The target is a BolA family transcriptional regulator.

Target sequence: MATTPELIHGYISAGLECTHLDVKGDGHHFEAVIVSPAFAGKRPIQRHQIVYAALGDRMREEIHALSMKTLTPEEFGG

Starting binder sequence: SNAVYAMLSPSFRRLLRRIVRRAIRRRERGEDISDIVEEVRRLLERYVRRVEEEGDDTVEAHAIVLLGLYHVLRFAARSRDVIYLRYILRQLQ

A model of the two together, with the target as the first chain:
């Protein structure tokens, strides 16, 4: 089964509290806007690690090229 | 983000191109690449430590690229599919 934006959305939302989550892609390359209070006080590399951890084994097998924008709710809402 | 590749030093870009090409060649021959996965994991760990110590945005861009490459290599090691390694190689040009 090919990976879809809907599958990635489900994997992220199951493993990470998100106040906004948008996933787009063409089956090969995916872009995500991920807004989570878990990112507060975290540097960009730490935020990326949190997302990869939430994806777990599914990242190793189902998610292929994910470009991420990782924002706190404050950063997103202003 | 897309901008992180633009922040890579030329020497680091050359290093990553060599690593990615080696991984592609070995996977196409059906060879195990666990040693290459581990090589990138150790490099990532070093760069994460440098981010923690220095707080440098350029070092952090390198760490972010390494993190993505590490996960793509793990995928290639299990699936034998090198398509995403080729994508990364294109970004490193």
């Amino acid at each position: 089964m090919a990976t879809t934006p809907e599958l990635i959305h489900g994997y992220i939302s199951a493993g990470l509290e998100c106040t906004h989550l948008d996933v787009k892609g063409d089956g090969h390359h995916f872009e995500a806007v991920i807004v989570s209070p878990a990112f507060a006080g975290k540097r960009p590399i730490q935020r990326h690690q949190i997302v990869y951890a939430a994806l777990g084994d599914r990242m190793r097998e189902e998610i292929h090229a994910l470009s991420m924008k990782t924002l706190t709710p404050e950063e997103f809402g202003g | 983000s897309n901008a992180v590749y633009a922040m890579l030093s030329p020497s680091f870009r050359r290093l990553l191109r060599r690593i990615v090409r080696r991984a592609i060649r070995r996977r196409e021959r059906g060879e195990d690449i666990s040693d290459i996965v581990e090589e990138v994991r150790r490099l990532l760990e070093r760069y994460v430590r440098r981010v923690e110590e220095e707080g440098d945005d350029t070092v952090e861009a390198h760490a972010i690229v390494l993190l993505g490459l590490y996960h793509v290599l793990r995928f290639a090691a299990r699936s034998r599919d090198v398509i995403y390694l080729r994508y990364i190689l294109r970004q490193l040009q």

All structures and binding effects described here are computational predictions, not experimental measurements.

What happens with N2R+I64V, which edits the binder's N-terminal loop and helix 4?

Result: The variant ranks worse than the starting sequence. Binder Asn2 hydrogen-bonds to target Ser67, whereas Arg2 finds no lasting partner. Ile64 rests against target Pro44, Ile45 and His48, and valine, a carbon smaller, no longer reaches Pro44. Either loss could matter, and a new contact between binder Ile83 and target His28 does not appear to compensate.

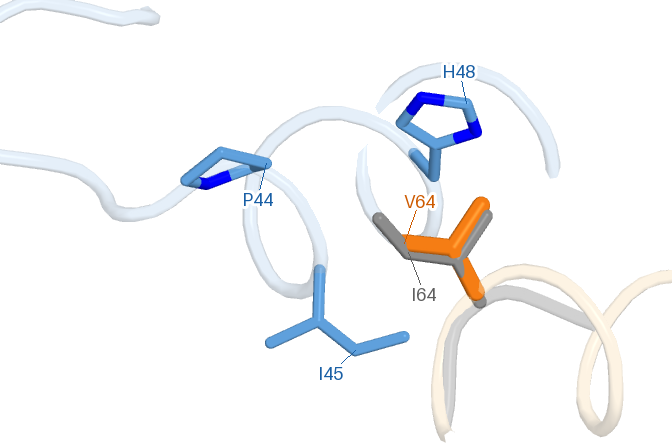
I64V beside target Pro44, Ile45 and His48, with the old side chain gray, the new one orange and target residues blue. Dashes in these pictures mark polar contacts in a single prediction; some don't hold up in repeat predictions, and the text doesn't count them.

How does E60D, which shortens an acidic side chain in binder helix 4, compare with the start?

Result: Predicted affinity increases. Like glutamate, Asp60 forms a salt bridge with target Arg43 and a hydrogen bond to the backbone of Ile45, although its side chain now lies against just Arg43 and Pro44. Elsewhere, binder Val51 gains contact with target Ile45, while Phe75 loses target Glu61. The shorter, less flexible aspartate may hold the same polar bonds at a lower entropic cost. This variant becomes the parent sequence.

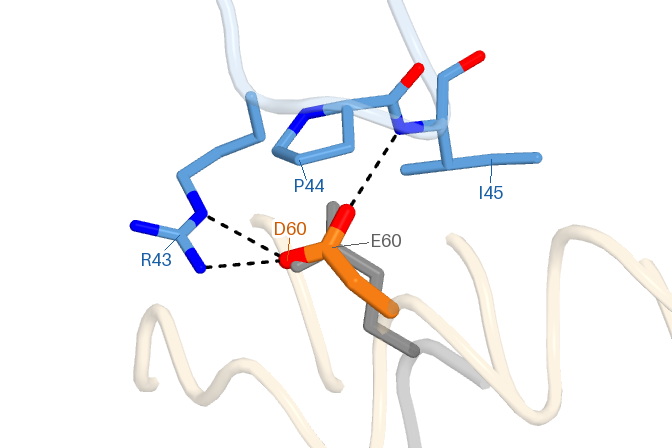
E60D with target Arg43, Pro44 and Ile45.

What follows from D60I, which puts a branched hydrocarbon at the same position?

Result: The edit is expected to reduce affinity sharply. No reliable bound arrangement emerges, so its contacts cannot be described. Isoleucine can neither pair with the charge of target Arg43 nor accept a hydrogen bond from the Ile45 backbone, which suggests that the carboxylate shared by aspartate and glutamate is what this site needs.

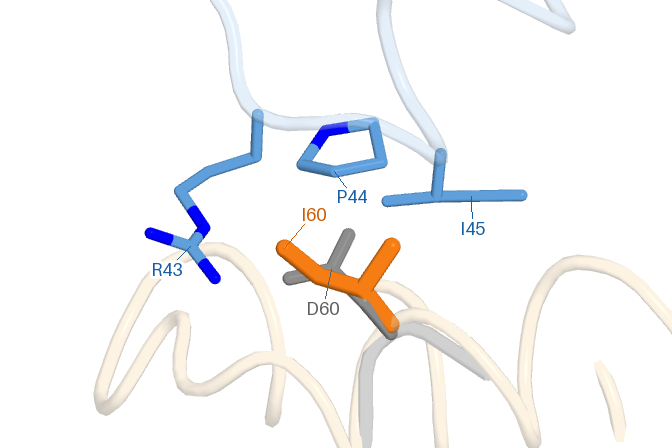
D60I laid onto the parent's pose, with target Arg43, Pro44 and Ile45.

What is the effect of R78Y, further along binder helix 4?

Result: Predicted affinity is essentially unchanged, and the parent sequence stays. Arg78 makes a salt bridge with target Glu61 but also sits against the like-charged Arg60. Tyrosine only grazes Arg60, giving up attraction and repulsion together, and the two may roughly cancel.

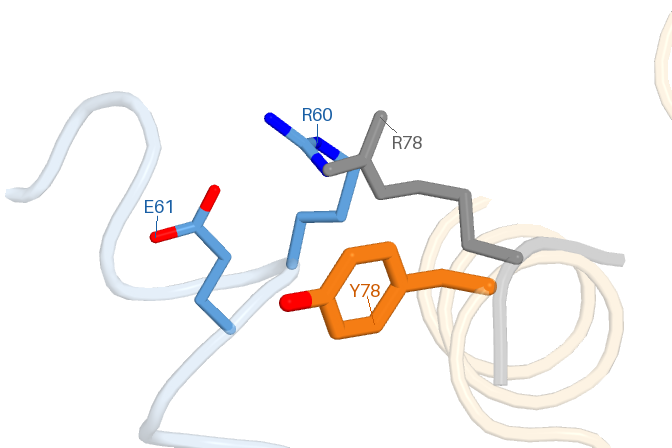
R78Y with target Arg60 and Glu61.

How does L67F, in the middle of binder helix 4, fare?

Result: It ranks worse than the parent sequence. Leu67 nestles among Ile45, His48, Gln49 and Tyr52 on a target helix, and phenylalanine touches the same residues. The contacts alone do not explain the drop, though a rigid, flat ring may fit this surface less well than leucine does.

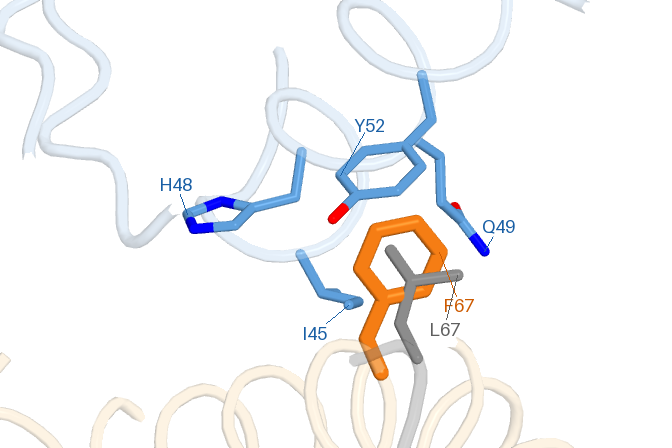
L67F with target Ile45, His48, Gln49 and Tyr52.

What does G68Q+Y84G do, adding a side chain to binder helix 4 and removing one from helix 5?

Result: Predicted affinity increases greatly. Gly68 only brushes target Tyr52, but Gln68 hydrogen-bonds to Ser67 and the backbone of Leu66, an amide being well suited to a strand's exposed polar groups. Gly84 gives up most of the contact that tyrosine makes with target His64 and Ala65. Meanwhile, binder Val72 meets target Ala65, and Phe75 reaches Glu61 and Glu62.

Removing the bulky ring may let helix 4 settle closer while glutamine anchors it, but neither edit is tested alone. Both join E60D in the new parent sequence.

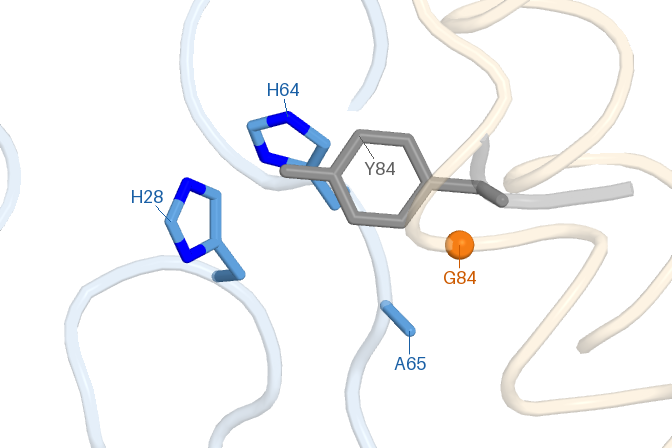
Y84G with target His28, His64 and Ala65.

How does the binder respond to A63M+L67K, one turn apart on helix 4?

Result: A large decrease in affinity is predicted, and the complex cannot be modelled with confidence. In the parent sequence, both Ala63 and Leu67 touch target Ile45. Methionine may crowd that spot, and lysine would bring a charge into leucine's largely nonpolar seat, but their effects cannot be separated.

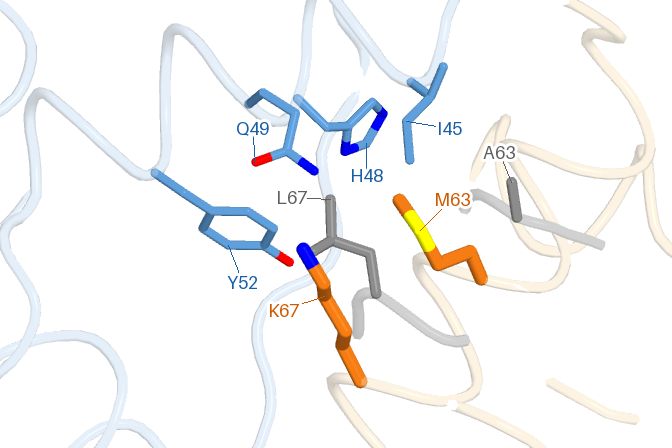
A63M+L67K with target Ile45, His48, Gln49 and Tyr52.

What comes of R78K, which exchanges one positive binder side chain for another?

Result: The variant ranks about level with the parent sequence, which is retained. Here Arg78 lies against target Arg60 and Glu61. Lysine keeps both neighbors and forms a salt bridge with Glu61. That bridge brings no evident benefit, perhaps because water competes effectively for these charges.

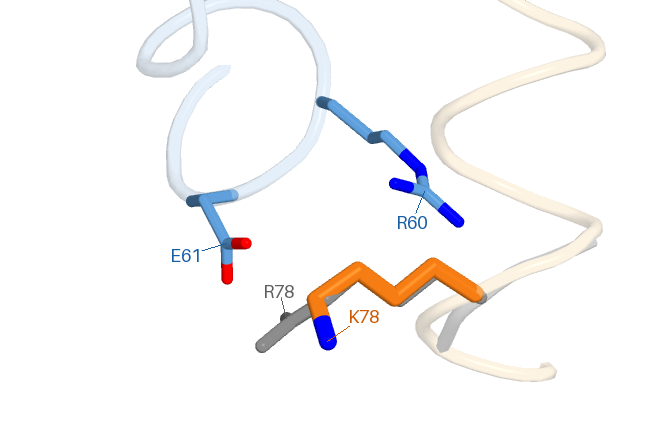
R78K with target Arg60 and Glu61.

How does L67F behave in the parent sequence that now includes Gln68 and Gly84?

Result: It ranks far worse. Phenylalanine again touches the same target residues as leucine: Ile45, His48, Gln49 and Tyr52. This time, however, binder Asp60 loses its snug contact with target Arg43, His71 loses Met59, and Arg78 moves away from the charge of Arg60. Changes on both sides of the edit suggest that the larger ring disturbs how the whole helix sits.

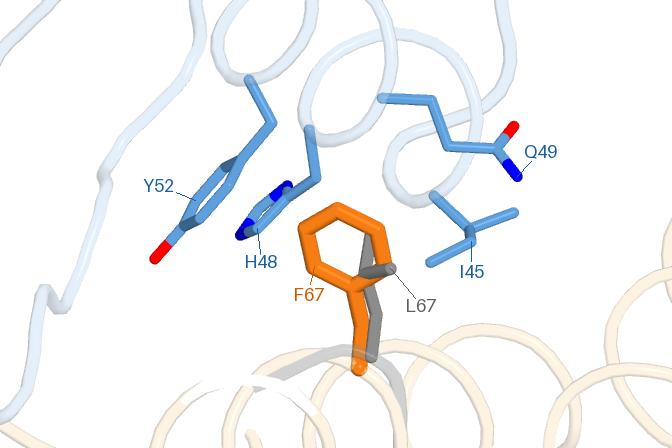
L67F with target Ile45, His48, Gln49 and Tyr52.

What happens when A63G removes a methyl group from binder helix 4?

Result: Predicted affinity decreases steeply. Ala63 rests on target Ile45, whereas glycine keeps no steady contact, and the binder shifts. Binder Val51 leaves Ile45, and both the Gly55 backbone hydrogen bond and the Asp57 salt bridge to target Arg43 disappear. Binder Val48 and Tyr87 pick up target Ile45 and His64, respectively. The methyl group probably helps position the helix, which glycine may also make less stable.

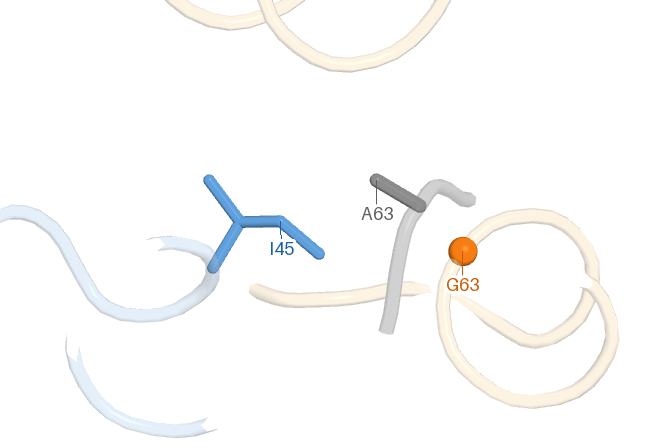
A63G with target Ile45.

How does D57W+Y87S, with edits in binder helices 4 and 5, compare with the parent sequence?

Result: The pair is expected to reduce affinity substantially. Trp57 trades a salt bridge with target Arg43 for contact with Arg43 and Pro44, and the backbone hydrogen bonding to Arg43 passes from binder Gly55 to Val51 and Glu54. Ser87 keeps tyrosine's hydrogen bond to target His29 but loses the ring's contact with it and the bond to Ser67. Binder Asp60 and Ile83 also loosen from target Ile45 and His64, respectively. Either edit could be responsible.

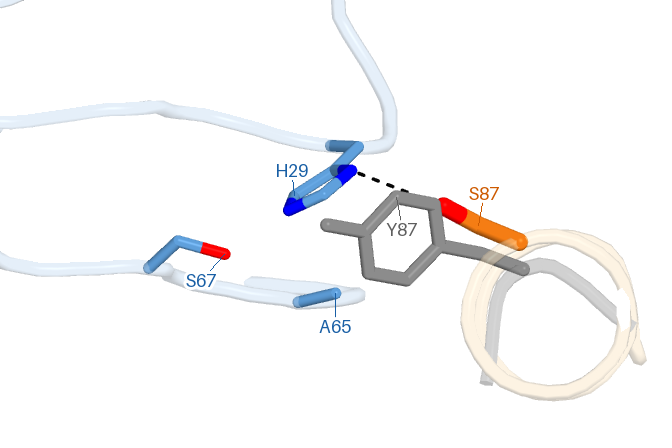
Y87S with target His29, Ala65 and Ser67.

What does D57M do on its own, near the start of binder helix 4?

Result: Little change in affinity is predicted, so the parent sequence stands. Methionine gives up the salt bridge to target Arg43 and leans on Pro44. Binder Val51 and Glu54 again replace Gly55 as backbone partners of Arg43, and Asp60 fits less closely against Arg43 and Ile45. The bridge from position 57 therefore seems dispensable, at least when other contacts take its place, and its loss alone is unlikely to explain the preceding variant.

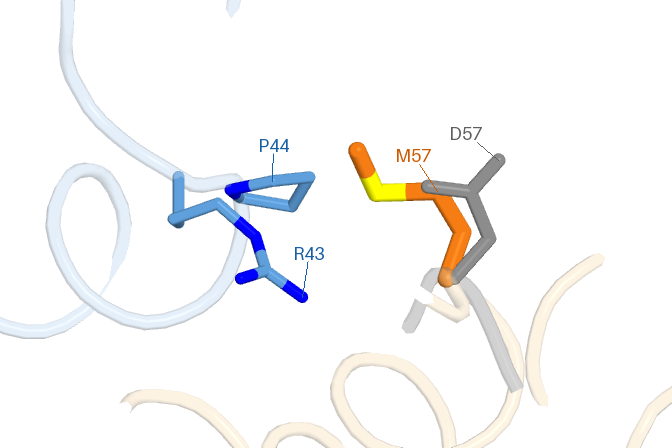
D57M with target Arg43 and Pro44.

What is predicted for A63D+I64A, at adjacent positions in binder helix 4?

Result: The variant ranks much worse, with no dependable model of the complex. Aspartate would place a charge where Ala63 meets the hydrophobic target Ile45, while alanine removes most of the side chain with which Ile64 covers Pro44, Ile45 and His48. Both are plausible causes.

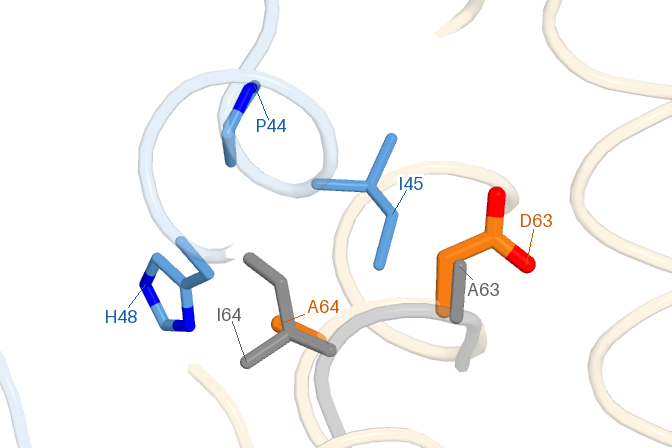
A63D+I64A with target Pro44, Ile45 and His48.

Where does D57Q+V72W, also within binder helix 4, rank?

Result: It ranks far worse than the parent sequence. Gln57 loses the salt bridge and hardly reaches target Arg43. Val72 touches target Ala65, and tryptophan spreads onto His64 and Leu66 as well. Yet hydrogen bonds from binder Gln68 to target Ser67 and from binder Asp81 to target His64 vanish, and Asp60 loosens from Ile45. Since D57M is tolerated, crowding by tryptophan is a reasonable suspect, though this variant does not isolate it.

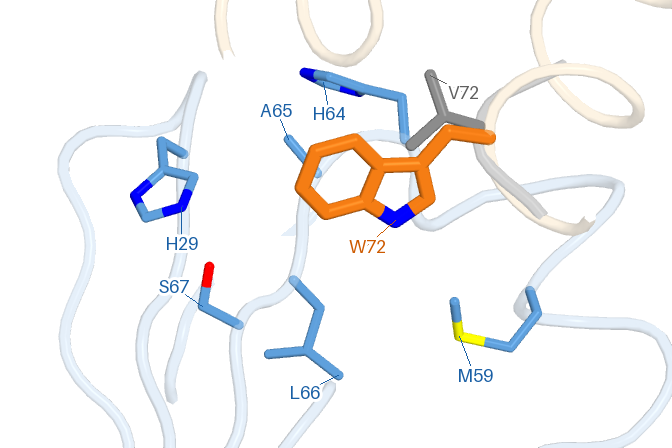
V72W with target His29, Met59, His64, Ala65, Leu66 and Ser67.

What is the outcome of D57E+F75L, which keeps an acid and a hydrophobic residue in binder helix 4?

Result: Predicted affinity decreases markedly. Despite its charge, Glu57 makes only glancing contact with target Arg43. Phe75 spans the target from Arg60 through His64, whereas leucine reaches just Glu61 and His64. Binder Arg78 leaves target Arg60 and forms a salt bridge with Glu61, and Asp60 again loosens from Ile45. Lost aromatic coverage may contribute, but the edit at position 57 cannot be ruled out.

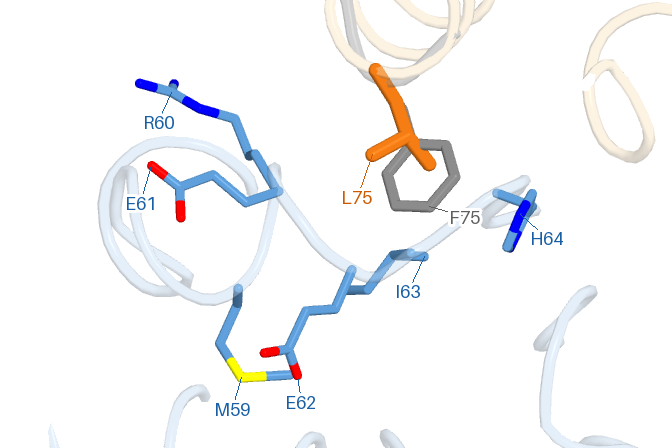
F75L with target Met59, Arg60, Glu61, Glu62, Ile63 and His64.

What happens when R78D reverses the charge at binder position 78?

Result: Expected affinity stays about the same, and the parent sequence is kept. Aspartate replaces the like-charge encounter with target Arg60 with a salt bridge, but loses contact with Glu61. With tyrosine, lysine and aspartate all ranking close to arginine, this position appears to contribute little.

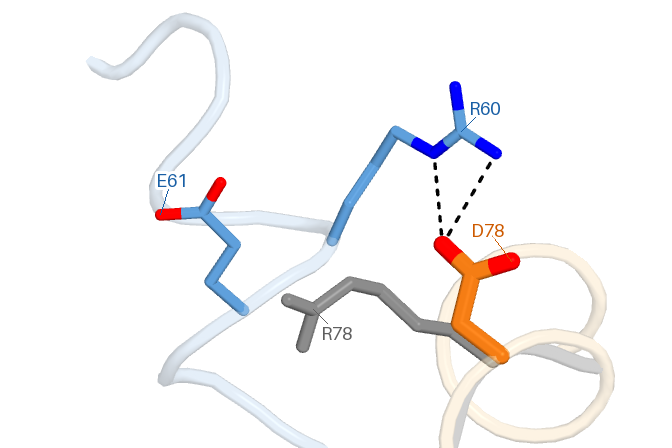
R78D with target Arg60 and Glu61.

How does F75T, a small polar replacement in binder helix 4, fare?

Result: The edit is expected to reduce affinity. Threonine hydrogen-bonds to the backbone of target Met59, Arg60 and Ile63 and still touches His64, and binder Tyr87 gains contact with target Ala65. These additions apparently cannot replace the broad surface that phenylalanine lays across Arg60 through His64.

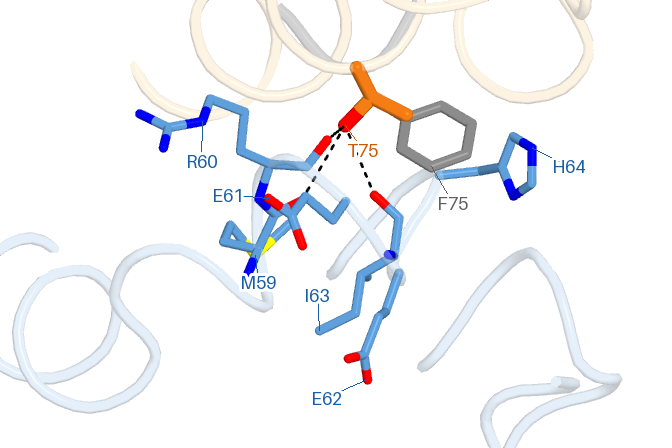
F75T with target Met59, Arg60, Glu61, Glu62, Ile63 and His64.

The best design overall carries E60D+G68Q+Y84G. It ranks far better than the start, and its interface is predicted with confidence.

Final binder sequence: SNAVYAMLSPSFRRLLRRIVRRAIRRRERGEDISDIVEEVRRLLERYVRRVEEEGDDTVDAHAIVLLQLYHVLRFAARSRDVIGLRYILRQLQ

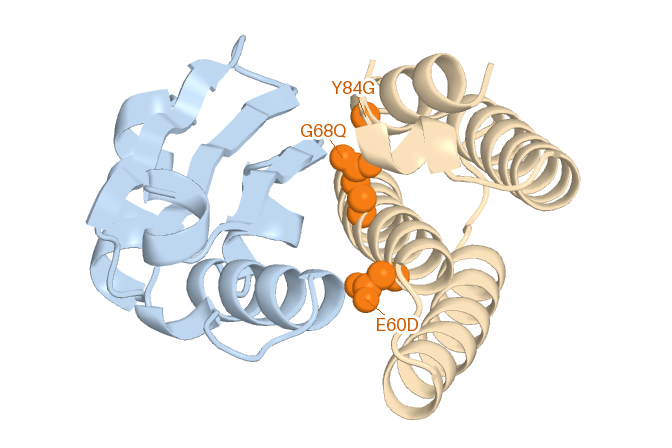
The final complex, with the target pale blue, the binder pale orange and side chains that differ from the start as orange spheres.

The predictions favor a binder whose helix 4 fits closely along the target. At one end, they favor a carboxylate at binder position 60, preferably aspartate, to engage target Arg43 and the Ile45 backbone. Next comes a compact nonpolar patch against target Pro44, Ile45, His48, Gln49 and Tyr52: alanine at 63, leucine at 67 and probably isoleucine at 64, which is only tested in pairs.

Further along, they favor glutamine at binder position 68, bonding to target Leu66 and Ser67, in combination with glycine at 84. Phenylalanine at 75 supplies broad coverage of target Arg60 through His64. Binder Val72 and Tyr87 are worth retaining on less direct evidence, while position 78 accepts varied side chains and 57 accepts methionine.

The changes to avoid are a hydrocarbon in place of the acid at 60, glycine at 63, an aromatic ring at 67 and a small polar residue at 75. Paired edits also caution against charge in the nonpolar patch and bulk at 63 or 72. On this target, an added salt bridge or hydrogen bond does not by itself raise predicted affinity, and shape appears to matter at least as much.